# A minibinder for a Paenibacillaceae ADP-ribosylglycohydrolase family protein

Target sequence: MHAIGRRFLQWFESKPKDVGNIIRHVLGKFDGNWFEAALLADLDLGQSAGNGSLMRCLPVALCYPELGDVERVSRIQSKMTHYDERCSQVCEAYNRIAFRILNHNEAIKDAIEAEIRQTGYESSLYAEPNCEPSGFVVHTFRWVLHILMTSNSFEEVVQKAANLGGDADTIAAIAGGLAGVYYGYNGIPERYSSQIIMKDRLHVASCRIHDWRNELGRS

Starting binder sequence: MDFDNLDETEYSVFLLDIFAPFARQFKKENPDDDGGDDDTIESLVERMIKVENDPEVLDFLEDYLDYLR

Here is the predicted structure of the unmutated complex.
Amino acid sequence: MHAIGRRFLQWFESKPKDVGNIIRHVLGKFDGNWFEAALLADLDLGQSAGNGSLMRCLPVALCYPELGDVERVSRIQSKMTHYDERCSQVCEAYNRIAFRILNHNEAIKDAIEAEIRQTGYESSLYAEPNCEPSGFVVHTFRWVLHILMTSNSFEEVVQKAANLGGDADTIAAIAGGLAGVYYGYNGIPERYSSQIIMKDRLHVASCRIHDWRNELGRS
Amino acid sequence: MDFDNLDETEYSVFLLDIFAPFARQFKKENPDDDGGDDDTIESLVERMIKVENDPEVLDFLEDYLDYLR
Repeated sequence: MHAIGRRFLQWFESKPKDVGNIIRHVLGKFDGNWFEAALLADLDLGQSAGNGSLMRCLPVALCYPELGDVERVSRIQSKMTHYDERCSQVCEAYNRIAFRILNHNEAIKDAIEAEIRQTGYESSLYAEPNCEPSGFVVHTFRWVLHILMTSNSFEEVVQKAANLGGDADTIAAIAGGLAGVYYGYNGIPERYSSQIIMKDRLHVASCRIHDWRNELGRS
Repeated sequence: MDFDNLDETEYSVFLLDIFAPFARQFKKENPDDDGGDDDTIESLVERMIKVENDPEVLDFLEDYLDYLR
């Protein structure tokens, strides 16, 4: 776990420009154990279910070839800064959706419906959330789900998220992550309708994901 | 995930997950508790032991304190 945790930190340390209140508090308490510092920060703040771990979790679904590892690592990476179980559960659900798209070629709306059924978020798929688009992870995830279910292109997802107000930039990044996985893979412009061009892009994407997974599995 | 290093880290998180509900309940019952900026899980456990009356919870907290040392 220490070696895996260090690799995740290296991947997630690209740009910590807006680390949020919970992450800043965890860093202030850090004494060599991420999880202990995260729990102490959670206890001090009382209501510290920010969306920072959700914003960063997608690479786990891209890098781990086995669903069990995706689930486990999604929860653990969240607990390194956000000990609140709601953050861990949302990260896991988000990455299960990504896993379905990447590994089972499911349509994004079908993947969302399958993972969100019976989770308490189901109403947000079909009706506008009755909450502010805030940095609270539950609010963030409800708006992300709703935007994805009511959009039909990457551009539509980003535009709707940008128009929300509140924590719109973060919601756009999170919704854009899943939209990018699905619509980027399947949204090749129609002027490249040749089966050869489409086949090449699919083959290259599959090879890169496969190589990445093999390297992690060997670690 | 059956490698020794992963088991040790996962075991520490497992224990912390068992501990967390007791710590949250303690904070609810003791809203004036303040370990300050230098607080640690070890120090928190020590404060919890001083006020805990349930012998089974006390046994866990004392074992957990030994694990943390």

Every structure and binding outcome here was computed, and none was measured.

## The binder's N-terminus and first helix

The first design, T9D+S12Q, was predicted to be advantageous. In the binder's first helix, S12 had made no lasting contact, whereas the longer glutamine hydrogen-bonded to target N33 and lay against F35. D9 kept threonine's contact with F35 but lost target M1. The binder also resettled, bringing its F3 onto target V73 and its L6 onto R72 and I76. Either swap could have been responsible, and both entered the current lead.

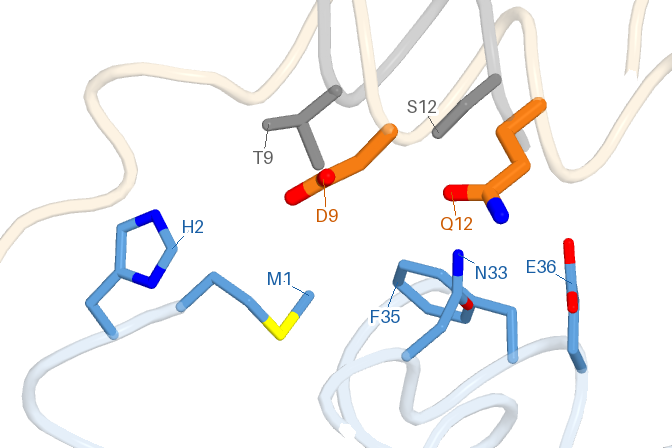
T9D+S12Q near target M1, N33 and F35, with old side chains gray, new ones orange and target residues blue. In every panel, a dashed line is a polar contact in that particular model; some don't hold up in repeat predictions, and the text doesn't count them.

V13Y+A23K was computed to be strongly unfavorable. Binder V13 had nestled among target F35, I76 and K79, and A23 against L43. No reliable bound arrangement emerged, so I could only infer that a bulky ring or a long, charged chain fitted poorly where a small nonpolar residue had been.

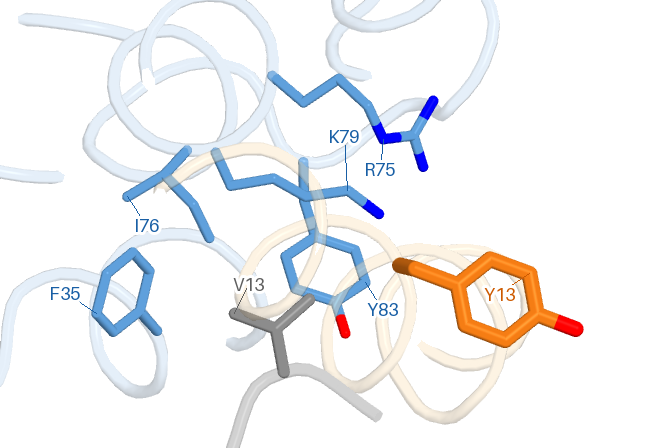
V13Y overlaid on the earlier design's pose, beside target F35, I76 and K79.

With E10Y+T40L, the binder came out far behind in the prediction. Its E10 had formed a salt bridge with target R72 and rested on I76, while its loop residue T40 only grazed target L40. The variant could not be placed with confidence; losing the charge opposite R72 was one plausible cause.

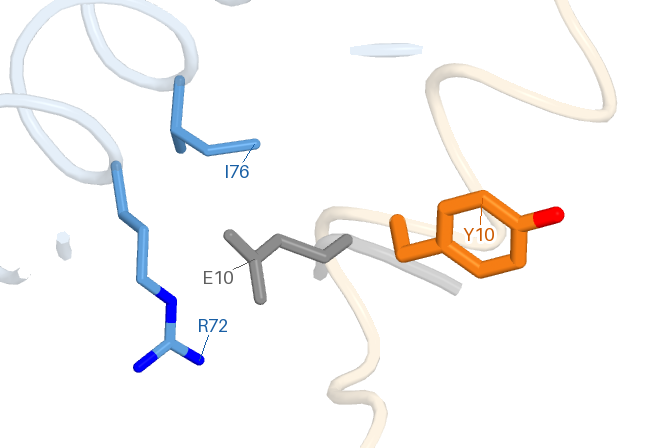
E10Y overlaid on the earlier design's pose, beside target R72 and I76.

M1V+L6D made binding much less likely, by the model. The binder's M1 had been marginal, but L6 had leaned on target R72 and I76. Neither replacement held a contact, the binder moved, and its D7 lost a salt bridge to R72. Even near an arginine, aspartate seemed a poor substitute for leucine's nonpolar bulk.

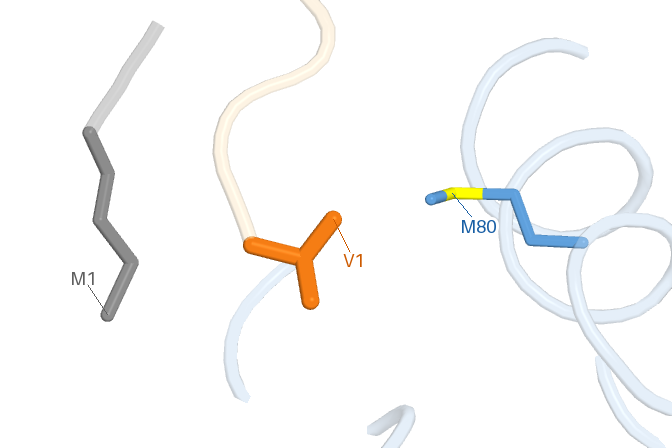
M1V near target M80, with the old binder overlaid on the new pose.

V13I+F14E was expected to give a stronger binder. Isoleucine met the same target residues as valine, F35, I76 and K79, perhaps filling the space better with its extra carbon. Binder D9 also reached I76, and L16 gained contact with L39. Position 14 stayed clear of the target, though glutamate may have suited solvent better than phenylalanine. The pair joined the current lead.

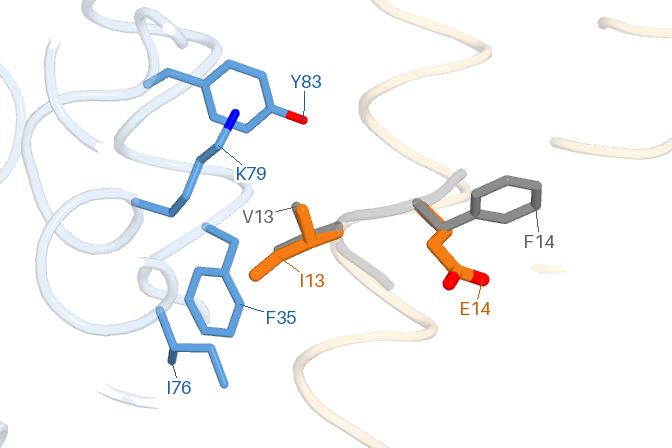
V13I+F14E with target F35, I76, K79 and Y83.

## Contacts around target K79, R72 and L39

N5D+D17A came out behind in the prediction. Binder D17 had made a salt bridge to target K79 and hydrogen bonds to Y83, although it also sat near the like-charged E85. Alanine merely brushed Y83, which now met binder A20 instead of L16. Position 5 was off the interface throughout. The lost polar contacts may have mattered, but the pairing left that open.

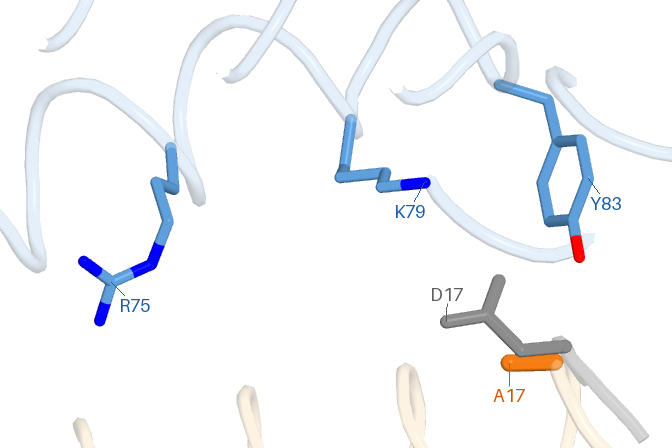
D17A with target R75, K79 and Y83.

The next design, D9I+E10A, was predicted to be damaging. Isoleucine reached only what D9 already had, target M1, F35 and I76, while alanine surrendered the R72 salt bridge and the contact with I76. Binder L6 gained a backbone hydrogen bond to R72 but left I76, and Q12 and L16 loosened too. Removing the glutamate looked the likelier cause.

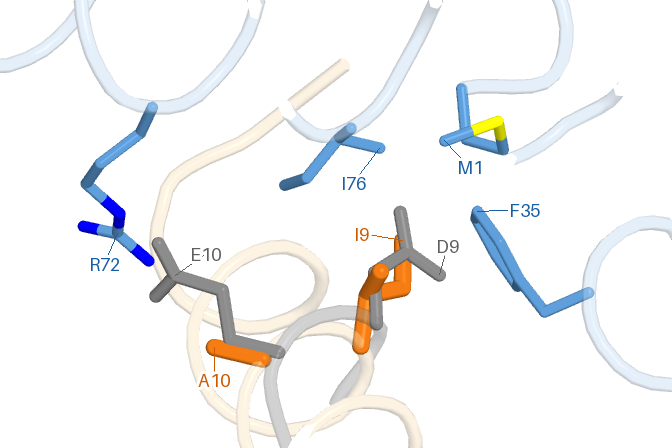
D9I+E10A with target M1, F35, R72 and I76.

L16Q+I41K was expected to yield a far weaker binder. Binder L16 had covered target F35, E36, L39 and Y83, and I41, from the second helix, had covered E36, L39 and L40. No convincing complex was found, probably because polar groups would shed water on this largely greasy patch for little return.

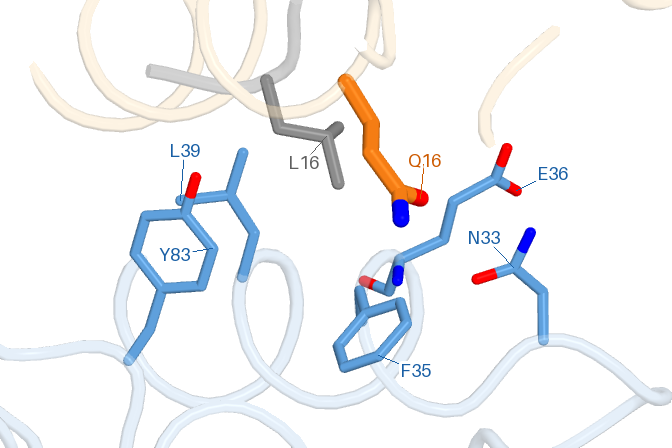
L16Q overlaid on the earlier design's pose, beside target F35, E36, L39 and Y83.

For Q12D+R24H, the computed result was very unfavorable. The shorter aspartate lost glutamine's hold on target N33 and F35. Histidine stayed against L43 but exchanged the salt bridge with target D42 for a hydrogen bond. The binder shifted, and its L6 and D7 parted from R72. Reach may have mattered at both sites.

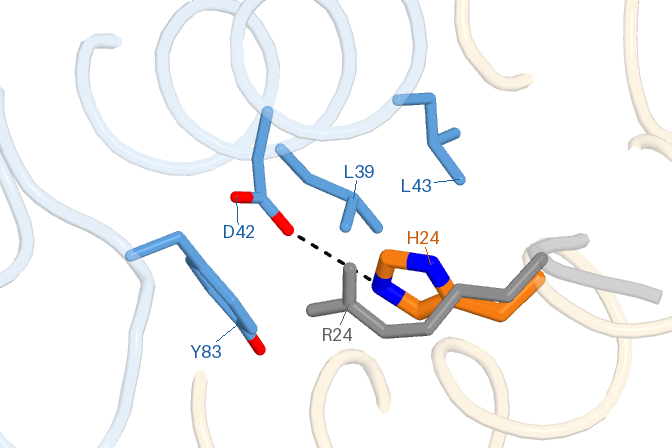
R24H with target L39, D42 and L43.

D7G+D9N left the design less likely to bind, by the model. Glycine gave up the salt bridge to target R72, and asparagine kept F35 but lost target M1 and I76. Glycine's flexibility could also have destabilized the start of the helix.

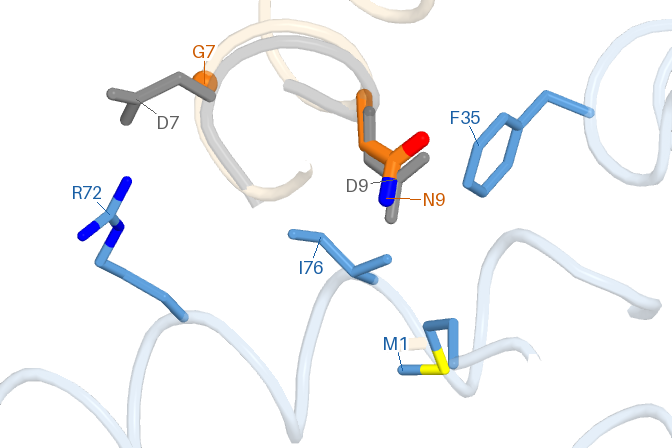
D7G+D9N with target M1, F35, R72 and I76.

D9W+I41N fell far behind in the prediction. For all its size, tryptophan retained only target F35, while asparagine kept E36 but lost L39 and L40. The binder rearranged, and new contacts, including a salt bridge from its E10 to target R75, did not compensate. As with I41K, a polar residue at 41 was a suspect, though neither swap was tested alone.

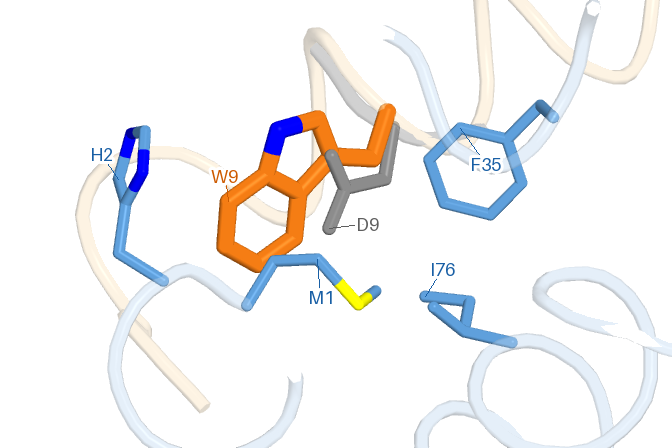
D9W with target M1, F35 and I76.

E10D+I13V, which trimmed a carbon from each side chain, was predicted to be severely damaging. Aspartate preserved the salt bridge with target R72, and valine gained a backbone hydrogen bond to Y83, yet both lost I76, as did binder L6. Binder L16 also left E36 and L39. Charge alone was apparently insufficient without the length to cover I76.

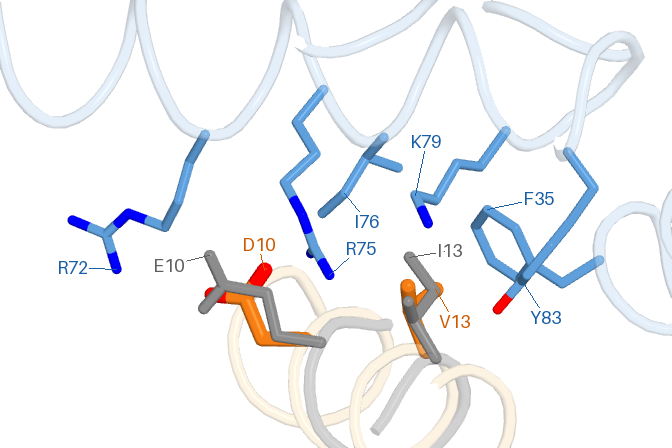
E10D+I13V with target F35, R72, I76 and K79.

## The middle of the first helix and its flanks

D17A+I18K was computed to be favorable. As before, alanine gave up target K79 and the hydrogen bonds to Y83, which passed from binder L16 to A20. This time E10 added a salt bridge to target R75. Position 18 had no lasting contact with either side chain, so lysine may have helped by replacing an exposed hydrophobic residue. D17A had now appeared in opposite outcomes, which suggested that its partner swap mattered and that the K79 bridge was dispensable. Both swaps were carried into the current lead.

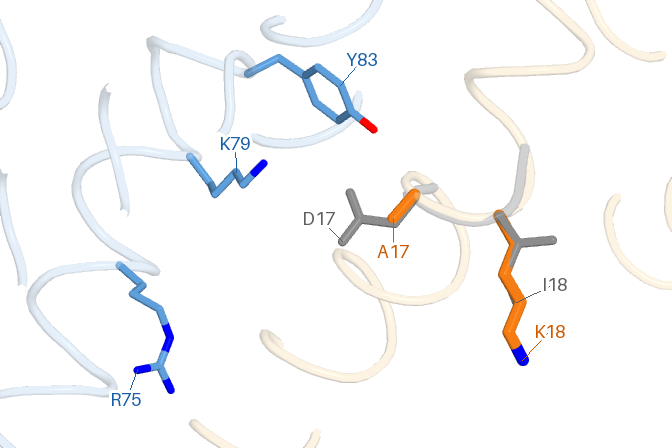
D17A+I18K with target R75, K79 and Y83.

I13F+L58I was much less likely to bind, by the model. Phenylalanine still met target F35, I76 and K79, but the binder was displaced. It gained contacts with Y83 and L43 while its F3 left I76 and Q77 and its L6 left R72. Together with V13Y, this suggested that a ring was too large at 13, although L58I, away from the target in the third helix, might have disturbed the fold.

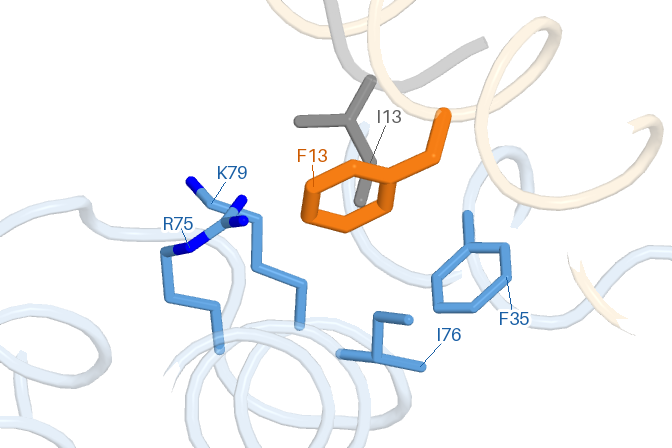
I13F with target F35, R75, I76 and K79.

The prediction put L6A+E10A far behind. Binder L6 had spanned target R72, V73 and I76, and E10 had paired with both R72 and R75. The alanines retained almost none of this, and neighboring D7 lost its salt bridge too. The front of the helix seemed to depend on these longer side chains.

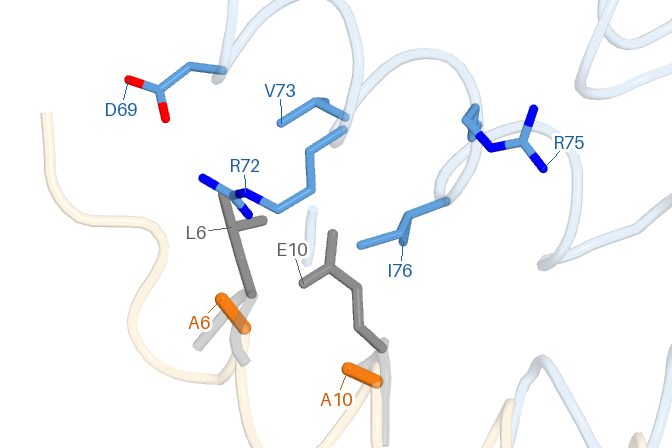
L6A+E10A with target R72, V73, R75 and I76.

E10A+L16P was expected to produce a much weaker binder. The salt bridges from position 10 vanished again, and proline kept target F35 but lost L39. The binder slid, pulling its F3 and L6 off V73. Proline lacks the backbone hydrogen that a helix needs, so distortion may have added to the loss.

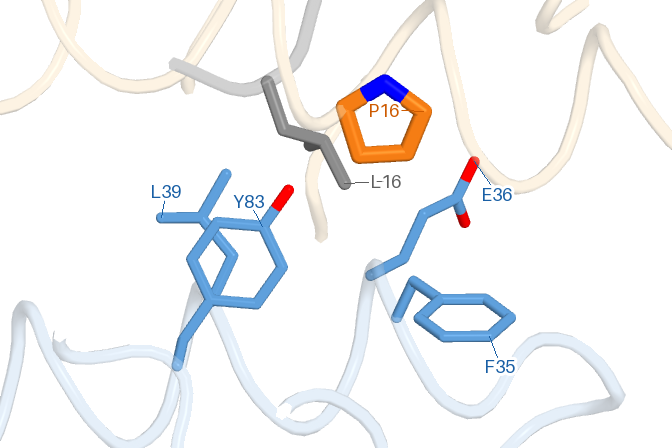
L16P with target F35, E36, L39 and Y83.

R24I+G36Y was computed to be highly unfavorable. Isoleucine forfeited the salt bridge to target D42 and only skimmed L43. In the binder's loop, tyrosine lost the backbone hydrogen bond that G36 had made to target K29, perhaps because the loop needed a shape that only glycine adopts easily.

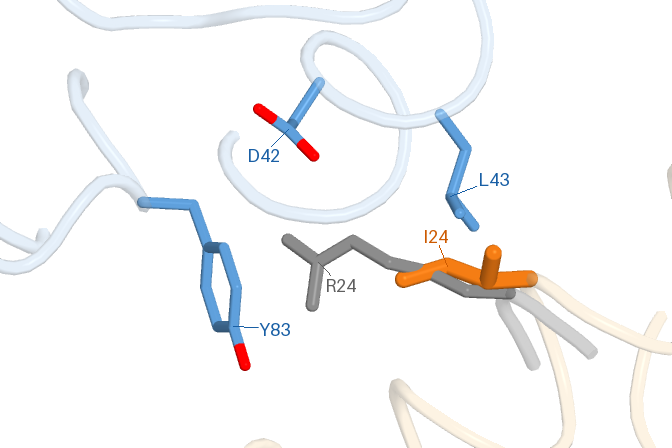
R24I with target D42, L43 and Y83.

## The whole interface

The best design carried T9D+S12Q+V13I+F14E+D17A+I18K. It came out far ahead of the start in the prediction, with a confidently modelled interface.

Final binder sequence: MDFDNLDEDEYQIELLAKFAPFARQFKKENPDDDGGDDDTIESLVERMIKVENDPEVLDFLEDYLDYLR

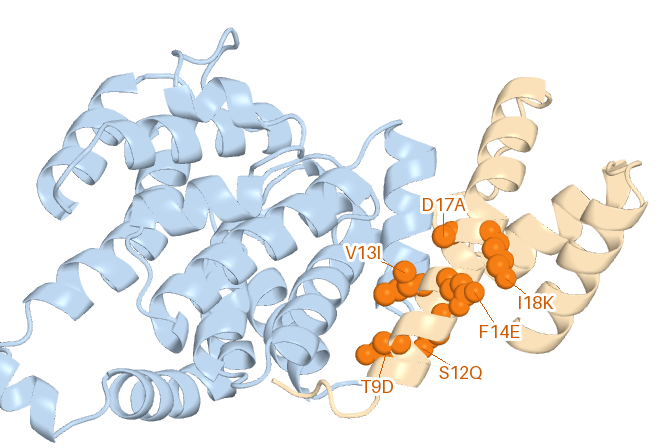
The final complex, with the target pale blue, the binder pale orange and side chains that differ from the start as orange spheres.

Swaps always came in pairs, so the lessons for single positions remained inferences. The predictions favored a nonpolar strip along the binder: F3 and L6 over target V73 and I76, I13 among F35, I76 and K79, and L16, F19, A20 and I41 around L39, with the small A23 against L43. Isoleucine appeared to be the best fit tried at 13, between valine and the aromatic rings.

Around that strip, they favored complementary polar groups with enough reach: binder D7 and E10 facing target R72, E10 also facing R75, Q12 at N33, and R24 at D42. Aspartate at 9 and glycine at 36 belonged to the best design, as did charged residues at the noncontacting positions 14 and 18, while position 17 could do without its salt bridge.

The predictions disfavored designs that shortened L6 or Q12, replaced E10 or R24, put a ring at 13, made 16 or 41 polar, or placed proline within the first helix.